Engineer: A lone tyrosine is the only aromatic residue in this largely helical site on a Parcubacteria protein containing a glutamyl-tRNA reductase dimerisation domain. The binder is a nanobody, and both chains are numbered sequentially.

Target: MPTQIEQDILKELGIDSLPPERQEEVLTAMTEAVLKRIILRLVETLADEKRTQLEEVGHSGDSAKISQFLADNIPNYEELVREEAVKFKKDMQIMVDGLLA

Starting nanobody: QVQLQESGGGTVQPGGSLKLSCSAAPEISGSLKVMGWFRQAPGQEREFVAGINLVFGPTYYADSVKGRFTISRDNAMNAVYLQMNSVKAEDTAVYYCAAQRKLGLVIRTSGIDYWGQGTQVTVSS

Here is the predicted structure of the unmutated complex.
């Protein structure tokens, strides 16, 4: 069962009447896409010499190490994440139209 | 044994405050990427309340609690809290802590790896 956040997204996109399995497919695709865009935004913001370090810390899988690395090297990363999520939401209609066609 | 442990539930008057805690077992705490709180009132389905992304930082709230509840974490990321302010009768429910290991922007019910056993919150005059 989707969370209220996910239900709100489905309703805004006009797909809340789709079968549950189709809703899950769309939500999975969207969450993966926004994550990739956020990672790209953060990588592009990092100094070149830090980008390899992010990859290494990401391989550790430790959330605290990753969070600390971001805080140390991109002090406003939380705002950048929010900005990218907002931009992705604006672009989402084209993606959803493609999945429904 | 117990992977997520809730505490802090109890009875509170309308307009009052209560703080819930959820501790993650040390063996899983570093692997958790998103955590949140859900609640279930009698006769209703379990519903999302609040979430926090332990990697990227953002917090998220259901509309019914926005402005009244705050989710937070400790610096070691082995515990999360739910500060409940200005509570209402409709906040009466069992509150469950939930955690997911897969990185995503928000918690997804389909991706939850661990659930707590729940703690009762009762708002009564």
């Amino acid at each position: 069962m989707p969370t209220q956040i996910e239900q709100d997204i489905l309703k805004e996109l006009g797909i809340d009447s789709l079968p549950p399995e189709r809703q899950e497919e769309v939500l999975t695709a969207m969450t993966e896409a926004v994550l990739k865009r956020i990672i790209l935004r953060l990588v592009e913001t990092l100094a070149d010499e830090k980008r390899t370090q992010l990859e290494e810390v990401g391989h550790s899988g430790d959330s605290a190490k990753i969070s600390q690395f971001l805080a140390d090297n991109i002090p406003n990363y939380e705002e950048l994440v929010r900005e990218e999520a907002v931009k992705f939401k604006k672009d989402m209609q084209i993606m959803v139209d493609g999945l429904l066609a | 044994q117990v992977q997520l442990q809730e505490s802090g539930g109890g009875t509170v008057q309308p307009g009052g405050s209560l703080k819930l805690s959820c501790s993650a077992a040390p063996e899983i705490s570093g692997s958790l990427k998103v955590m949140g709180w859900f609640r279930q009132a009698p006769g209703q389905e379990r519903e999302f309340v609040a979430g926090i992304n332990l990697v990227f930082g953002p917090t998220y709230y259901a509309d019914s609690v926005k402005g009244r509840f705050t989710i937070s974490r400790d610096n070691a990321m082995n515990a999360v809290y739910l500060q409940m302010n200005s509570v209402k009768a409709e906040d009466t429910a069992v509150y469950y802590c939930a955690a997911q290991r897969k990185l995503g922007l928000v918690i997804r019910t389909s991706g939850i790896d661990y659930w707590g056993q729940g703690t009762q919150v009762t708002v009564s005059s």

Analyst: The structures are models, and every effect on binding is an estimate, untested by experiment.

Engineer: The first candidate is K33S+F56I+G57N. Binder K33 hydrogen-bonds to target G61's backbone, F56 lies against target L35, I38, L42, L70 and V81, and G57 grazes target E78. Which direction does binding move?

Analyst: Sharply downward, in the prediction, with no reliable pose. Isoleucine may cover that hydrophobic patch less fully than phenylalanine, though any of the substitutions could be responsible.

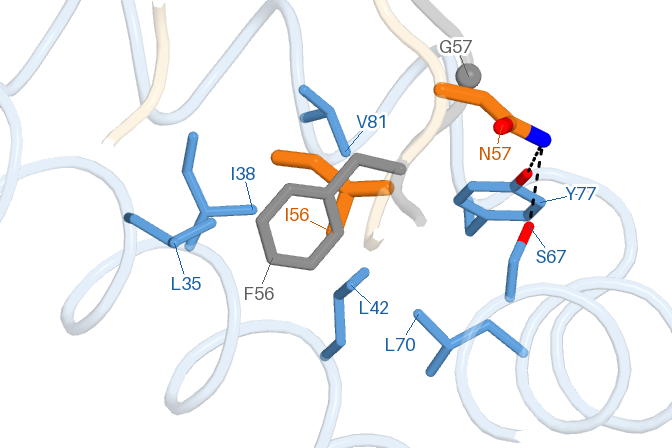
F56I and G57N near target L35, I38, L70 and V81, with old side chains gray, new ones orange and target residues blue. Only one of the repeated predictions is pictured each time, with dashes for its possible hydrogen bonds; the text counts only contacts that most of the models share.

Engineer: Predict the outcome of K33H+R108Q. Binder R108, in CDR3, forms salt bridges with target E6 and E24, hydrogen-bonds to T28 and rests against L27 and T31.

Analyst: Complex formation is predicted to be strongly disfavoured, and the placement is uncertain. Neutral glutamine cannot form those salt bridges, a plausible cost alongside the lost lysine.

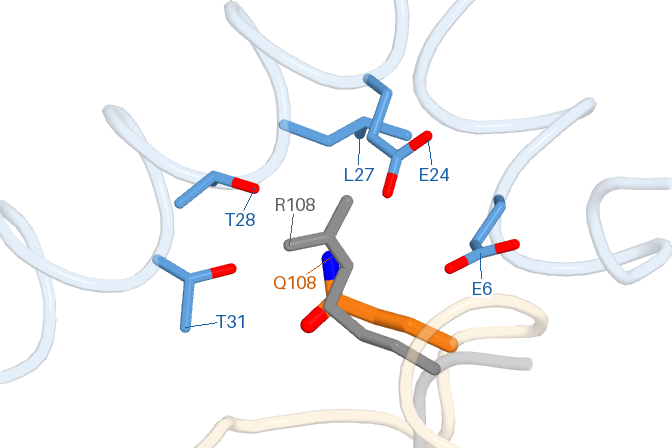
R108Q with target E6, E24, L27, T28 and T31.

Engineer: Binder S31 brushes target G61, and S110 hydrogen-bonds to target E24. Does binding get worse or better with S31A+S110D?

Analyst: Much worse, most likely; the model finds no convincing arrangement. Aspartate would put a negative charge beside E24, which may repel it.

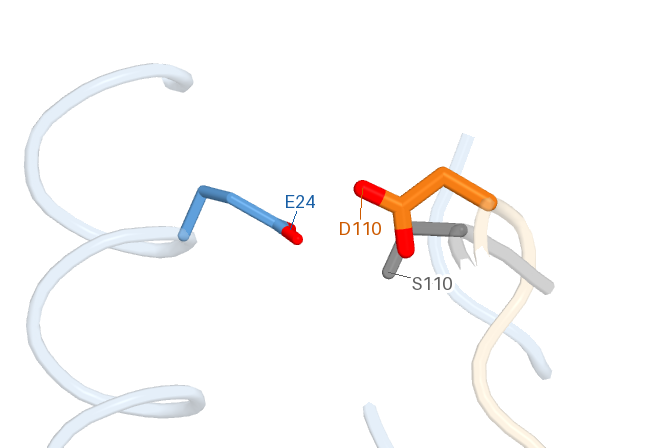
S110D beside target E24.

Engineer: Suppose someone swaps in V34F+G111D, where neither binder residue has steady target contact. Is that an upgrade?

Analyst: No, a large predicted downgrade, without a dependable pose. The contacts don't explain it.

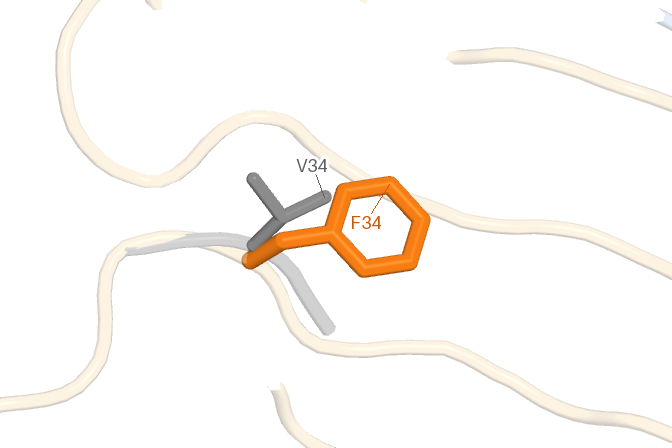
V34F laid onto the parent's pose, with no target residue close enough to draw.

Engineer: Binder V55 sits against target S63 and I66, while I107 skims target T3. Where does V55Y+I107Y take binding?

Analyst: Far downward, as modelled, and the docking is unresolved. Tyrosine may be too bulky for either spot.

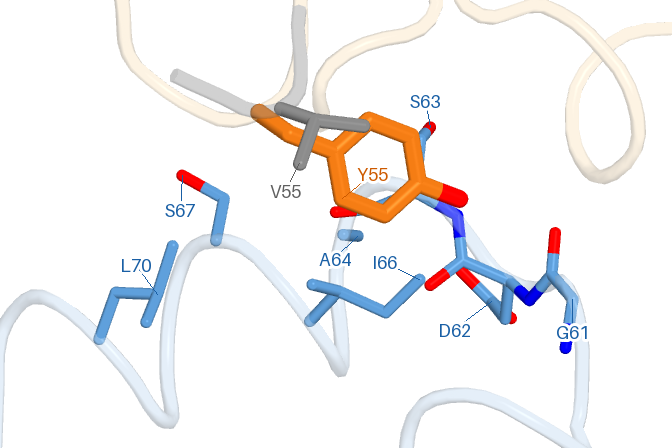
V55Y laid onto the parent's pose, near target S63, I66 and S67.

Engineer: Binder G30 shares a backbone hydrogen bond with target S63, and L103 leans on target L35. What is your prediction for G30D+L103I?

Analyst: The complex is expected to be heavily disfavoured, with no trustworthy pose. Aspartate near target D62 could be unwelcome, or isoleucine's earlier branching could spoil the fit against L35.

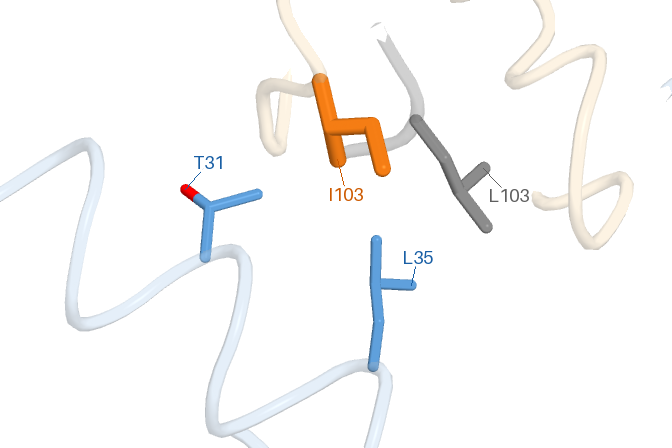
L103I with target T31 and L35.

Engineer: G30S+N53Q+V55L alters the binder's G30 and V55, both touching target S63, plus N53, which has no steady contact. Worse or better?

Analyst: Much worse, most likely, and no clear pose emerges. Leucine might crowd the target helix, but its effect cannot be separated from the others.

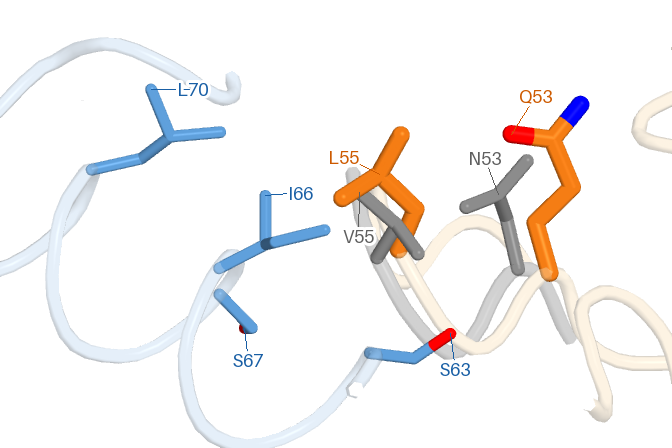
V55L and N53Q near target S63, I66, S67 and L70.

Engineer: Say we swap in P58F+R108Q. Binder P58 just reaches target V81, and R108 bridges the target's glutamates. An upgrade?

Analyst: No, a steep computed downgrade, with the placement in doubt. The missing positive charge is again a suspect, though replacing proline may also reshape CDR2.

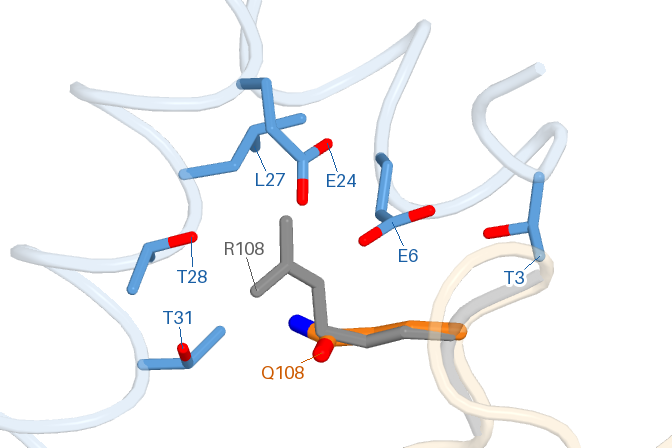
R108Q laid onto the parent's pose, near target E6, E24 and T28.

Engineer: Binder L32 makes a backbone hydrogen bond to target S63, and G57 hardly meets target E78. Which way does binding move with L32I+G57R?

Analyst: Upward, in the prediction. I32 keeps the backbone bond. R57 forms a salt bridge with target E78, hydrogen-bonds to S67 and Y77, and lies along Y77 and E78. Binder V55 also gains a backbone bond to Y77. Arginine's reach and charge probably explain the gain, although it is not tried alone. This becomes the parent sequence.

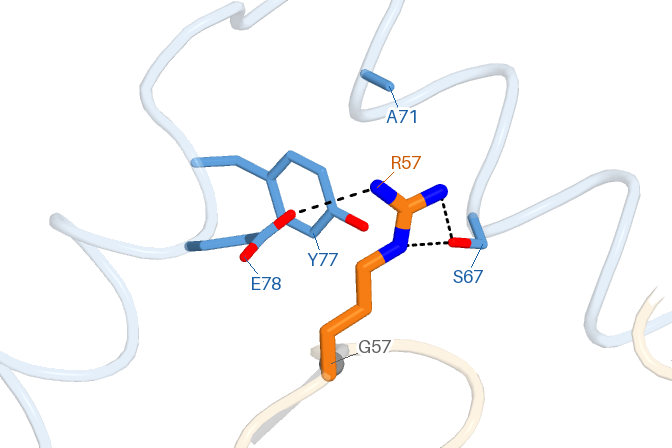
G57R with target S67, Y77 and E78.

Engineer: Predict how K33T+R108Q affects that parent. Binder K33 touches target G61 and S63, and R108 still pairs with target E6 and E24.

Analyst: Complex formation is predicted to suffer badly, leaving no credible pose. R57 apparently cannot make up for shortening one side chain and neutralising both.

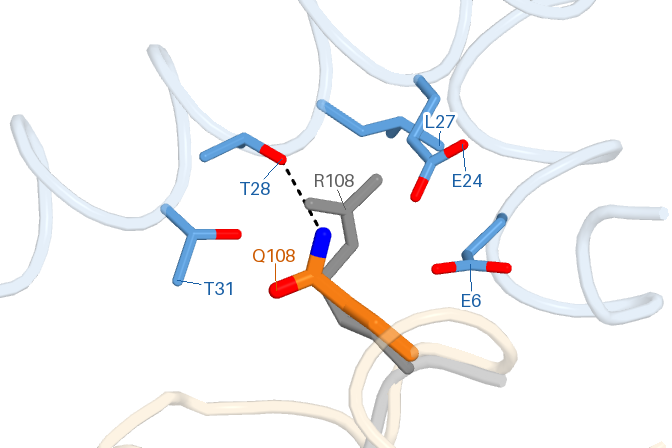
R108Q among target E6, E24, L27 and T31.

Engineer: Neither binder P58 nor G111 steadily touches the target in this parent. Is binding worse or better with P58L+G111Y?

Analyst: Better, most likely. L58 settles against target R82, and Y111 lightly brushes T28 and T31, although binder D63 loses its contacts with target Q4. The larger side chains may cover more surface, but the contacts explain the gain only weakly. Both substitutions join the parent sequence.

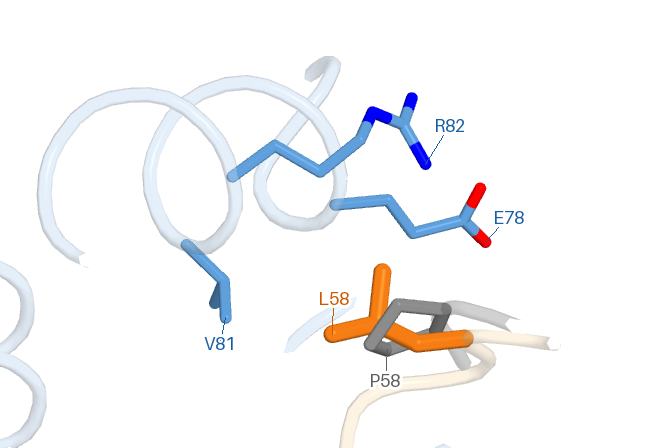
P58L with target E78, V81 and R82.

Engineer: Suppose G30L+R108S goes in, replacing the binder glycine bonded to target S63 and the arginine between target E6 and E24. Is that an upgrade?

Analyst: No, a major predicted downgrade. L30 touches target D62 but loses the S63 bond, and S108 manages only a hydrogen bond to E6. Binder V106 picks up target I5, which seems poor compensation for the salt bridges.

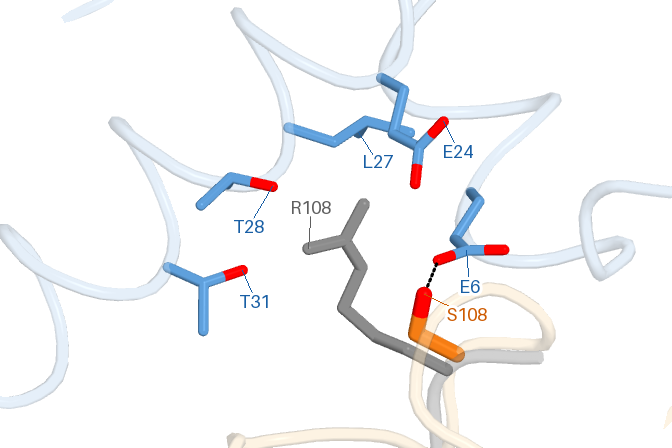
R108S with target E6, E24, L27, T28 and T31.

Engineer: In G30S+K33M+L105I, binder G30 bonds to target S63, K33 bonds to target G61's backbone, and L105 rests on target V34 and I38. Which direction does binding go?

Analyst: Upward, according to the model. S30 keeps the backbone bond and adds another hydrogen bond with S63. M33 lies against G61 and S63 without lysine's bond, and I105 retains V34 and I38. Binder V106 gains target I5, while L58 leaves target R82. The extra bond may help, and packing may suffice at 33, but neither is isolated. All three substitutions carry forward.

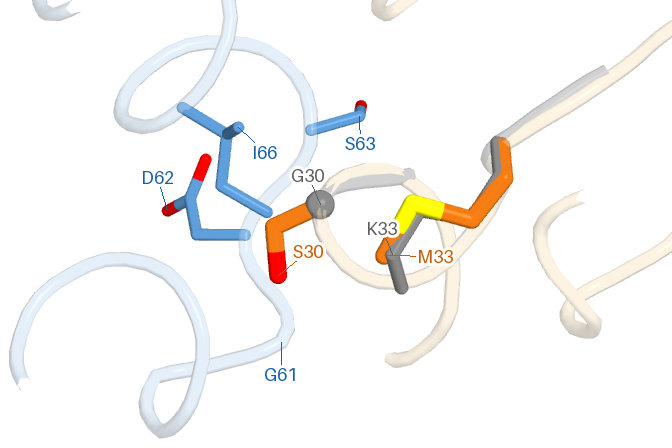
K33M and G30S with target G61, D62, S63 and I66.

Engineer: Binder V34 has no steady contact, and I107 only grazes target T3. Predict the outcome of V34L+I107F.

Analyst: Complex formation is predicted to be disfavoured. L34 still makes no steady contact, and F107 merely skims target E6. Binder F56 and Y60 gain target L70 and I5 respectively, but S110 loses its bond to target E24. The extra bulk may shift CDR3.

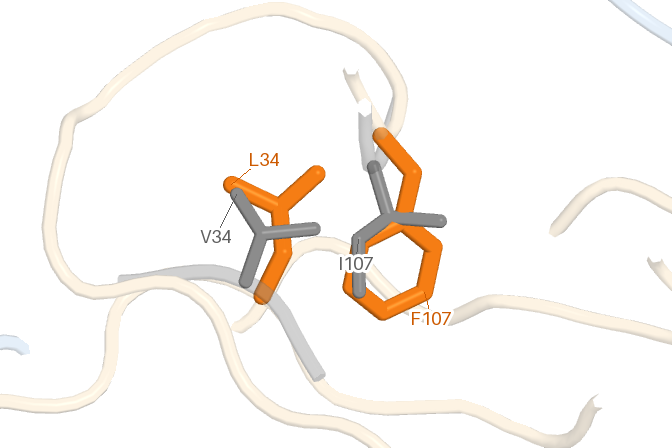
I107F and V34L, with no target residue close enough to draw.

Engineer: Binder G104 sits at the edge of target T31, and R108 holds its salt bridges. Worse or better with G104E+R108E?

Analyst: Far worse, most likely. E104 brushes target T31, E32 and L35. E108 hydrogen-bonds to T31, but the salt bridges are gone and it sits close to E6. Repulsion from this acidic surface is a reasonable explanation.

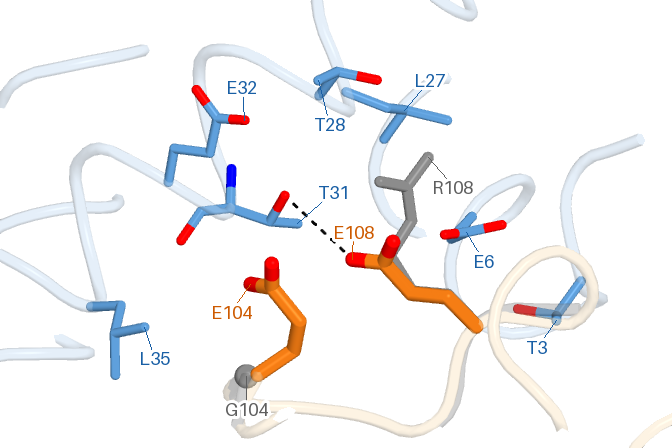
R108E and G104E with target E6, T31, E32 and L35.

Engineer: Suppose someone introduces M33K+S110G+Y111S. Binder M33 lies on target G61 and S63, S110 bonds to E24, and Y111 grazes T28 and T31. An upgrade?

Analyst: No, a predicted downgrade. K33 regains its bond to G61, but G110 and S111 make no steady contact. Losing the hydrogen bond to E24 may matter, though the substitutions share the result.

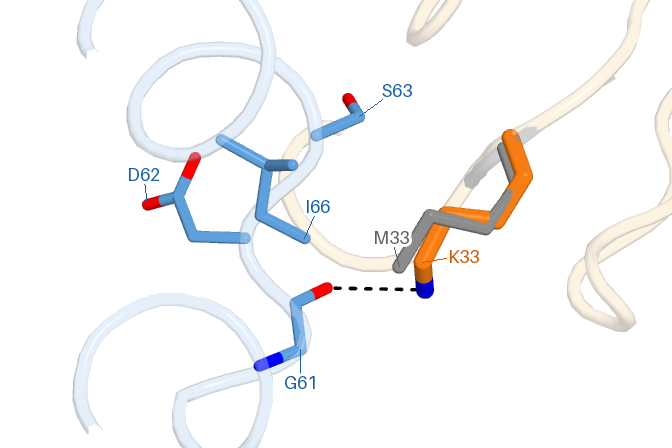
M33K with target G61, D62, S63 and I66.

Engineer: Which design is best overall?

Analyst: The parent sequence carrying G30S+L32I+K33M+G57R+P58L+L105I+G111Y. It is predicted to bind far better than the start, with a confidently modelled interface.

Final nanobody: QVQLQESGGGTVQPGGSLKLSCSAAPEISSSIMVMGWFRQAPGQEREFVAGINLVFRLTYYADSVKGRFTISRDNAMNAVYLQMNSVKAEDTAVYYCAAQRKLGIVIRTSYIDYWGQGTQVTVSS

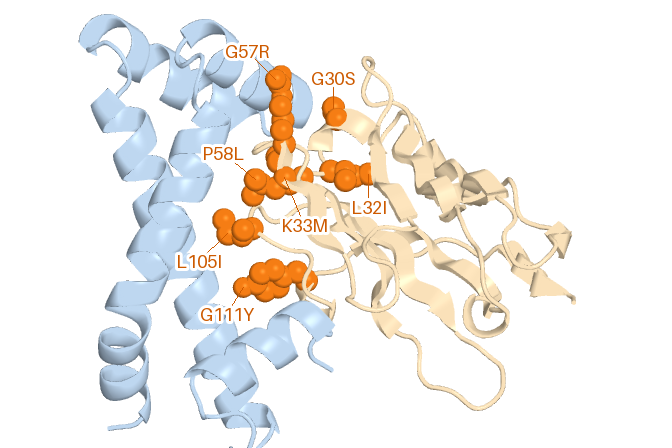
The final complex, with the target pale blue, the binder pale orange and side chains that differ from the start as orange spheres.

Engineer: What does this target want from a binder?

Analyst: The predictions favour arginine at binder 108, facing target E6 and E24, and at 57, facing Y77 and E78. They favour hydrophobic side chains at binder 56, 103 and 105, covering target V34, L35, I38 and V81. Binder F38, F48 and V106 cover target T3 and I5, while D63 hydrogen-bonds to Q4, and T109 to M1. Serine at binder 110 bonds to E24. Around target G61 and S63, the favoured design uses backbone bonds from S30 and I32, with M33 and a compact V55 packed alongside.

The predictions argue most consistently against replacing R108, since every candidate that does so fares far worse. They also discourage acidic residues in CDR3 and added bulk at binder 34, 55 or 107. Each warning rests on combined substitutions, so the blame at any single position remains an inference.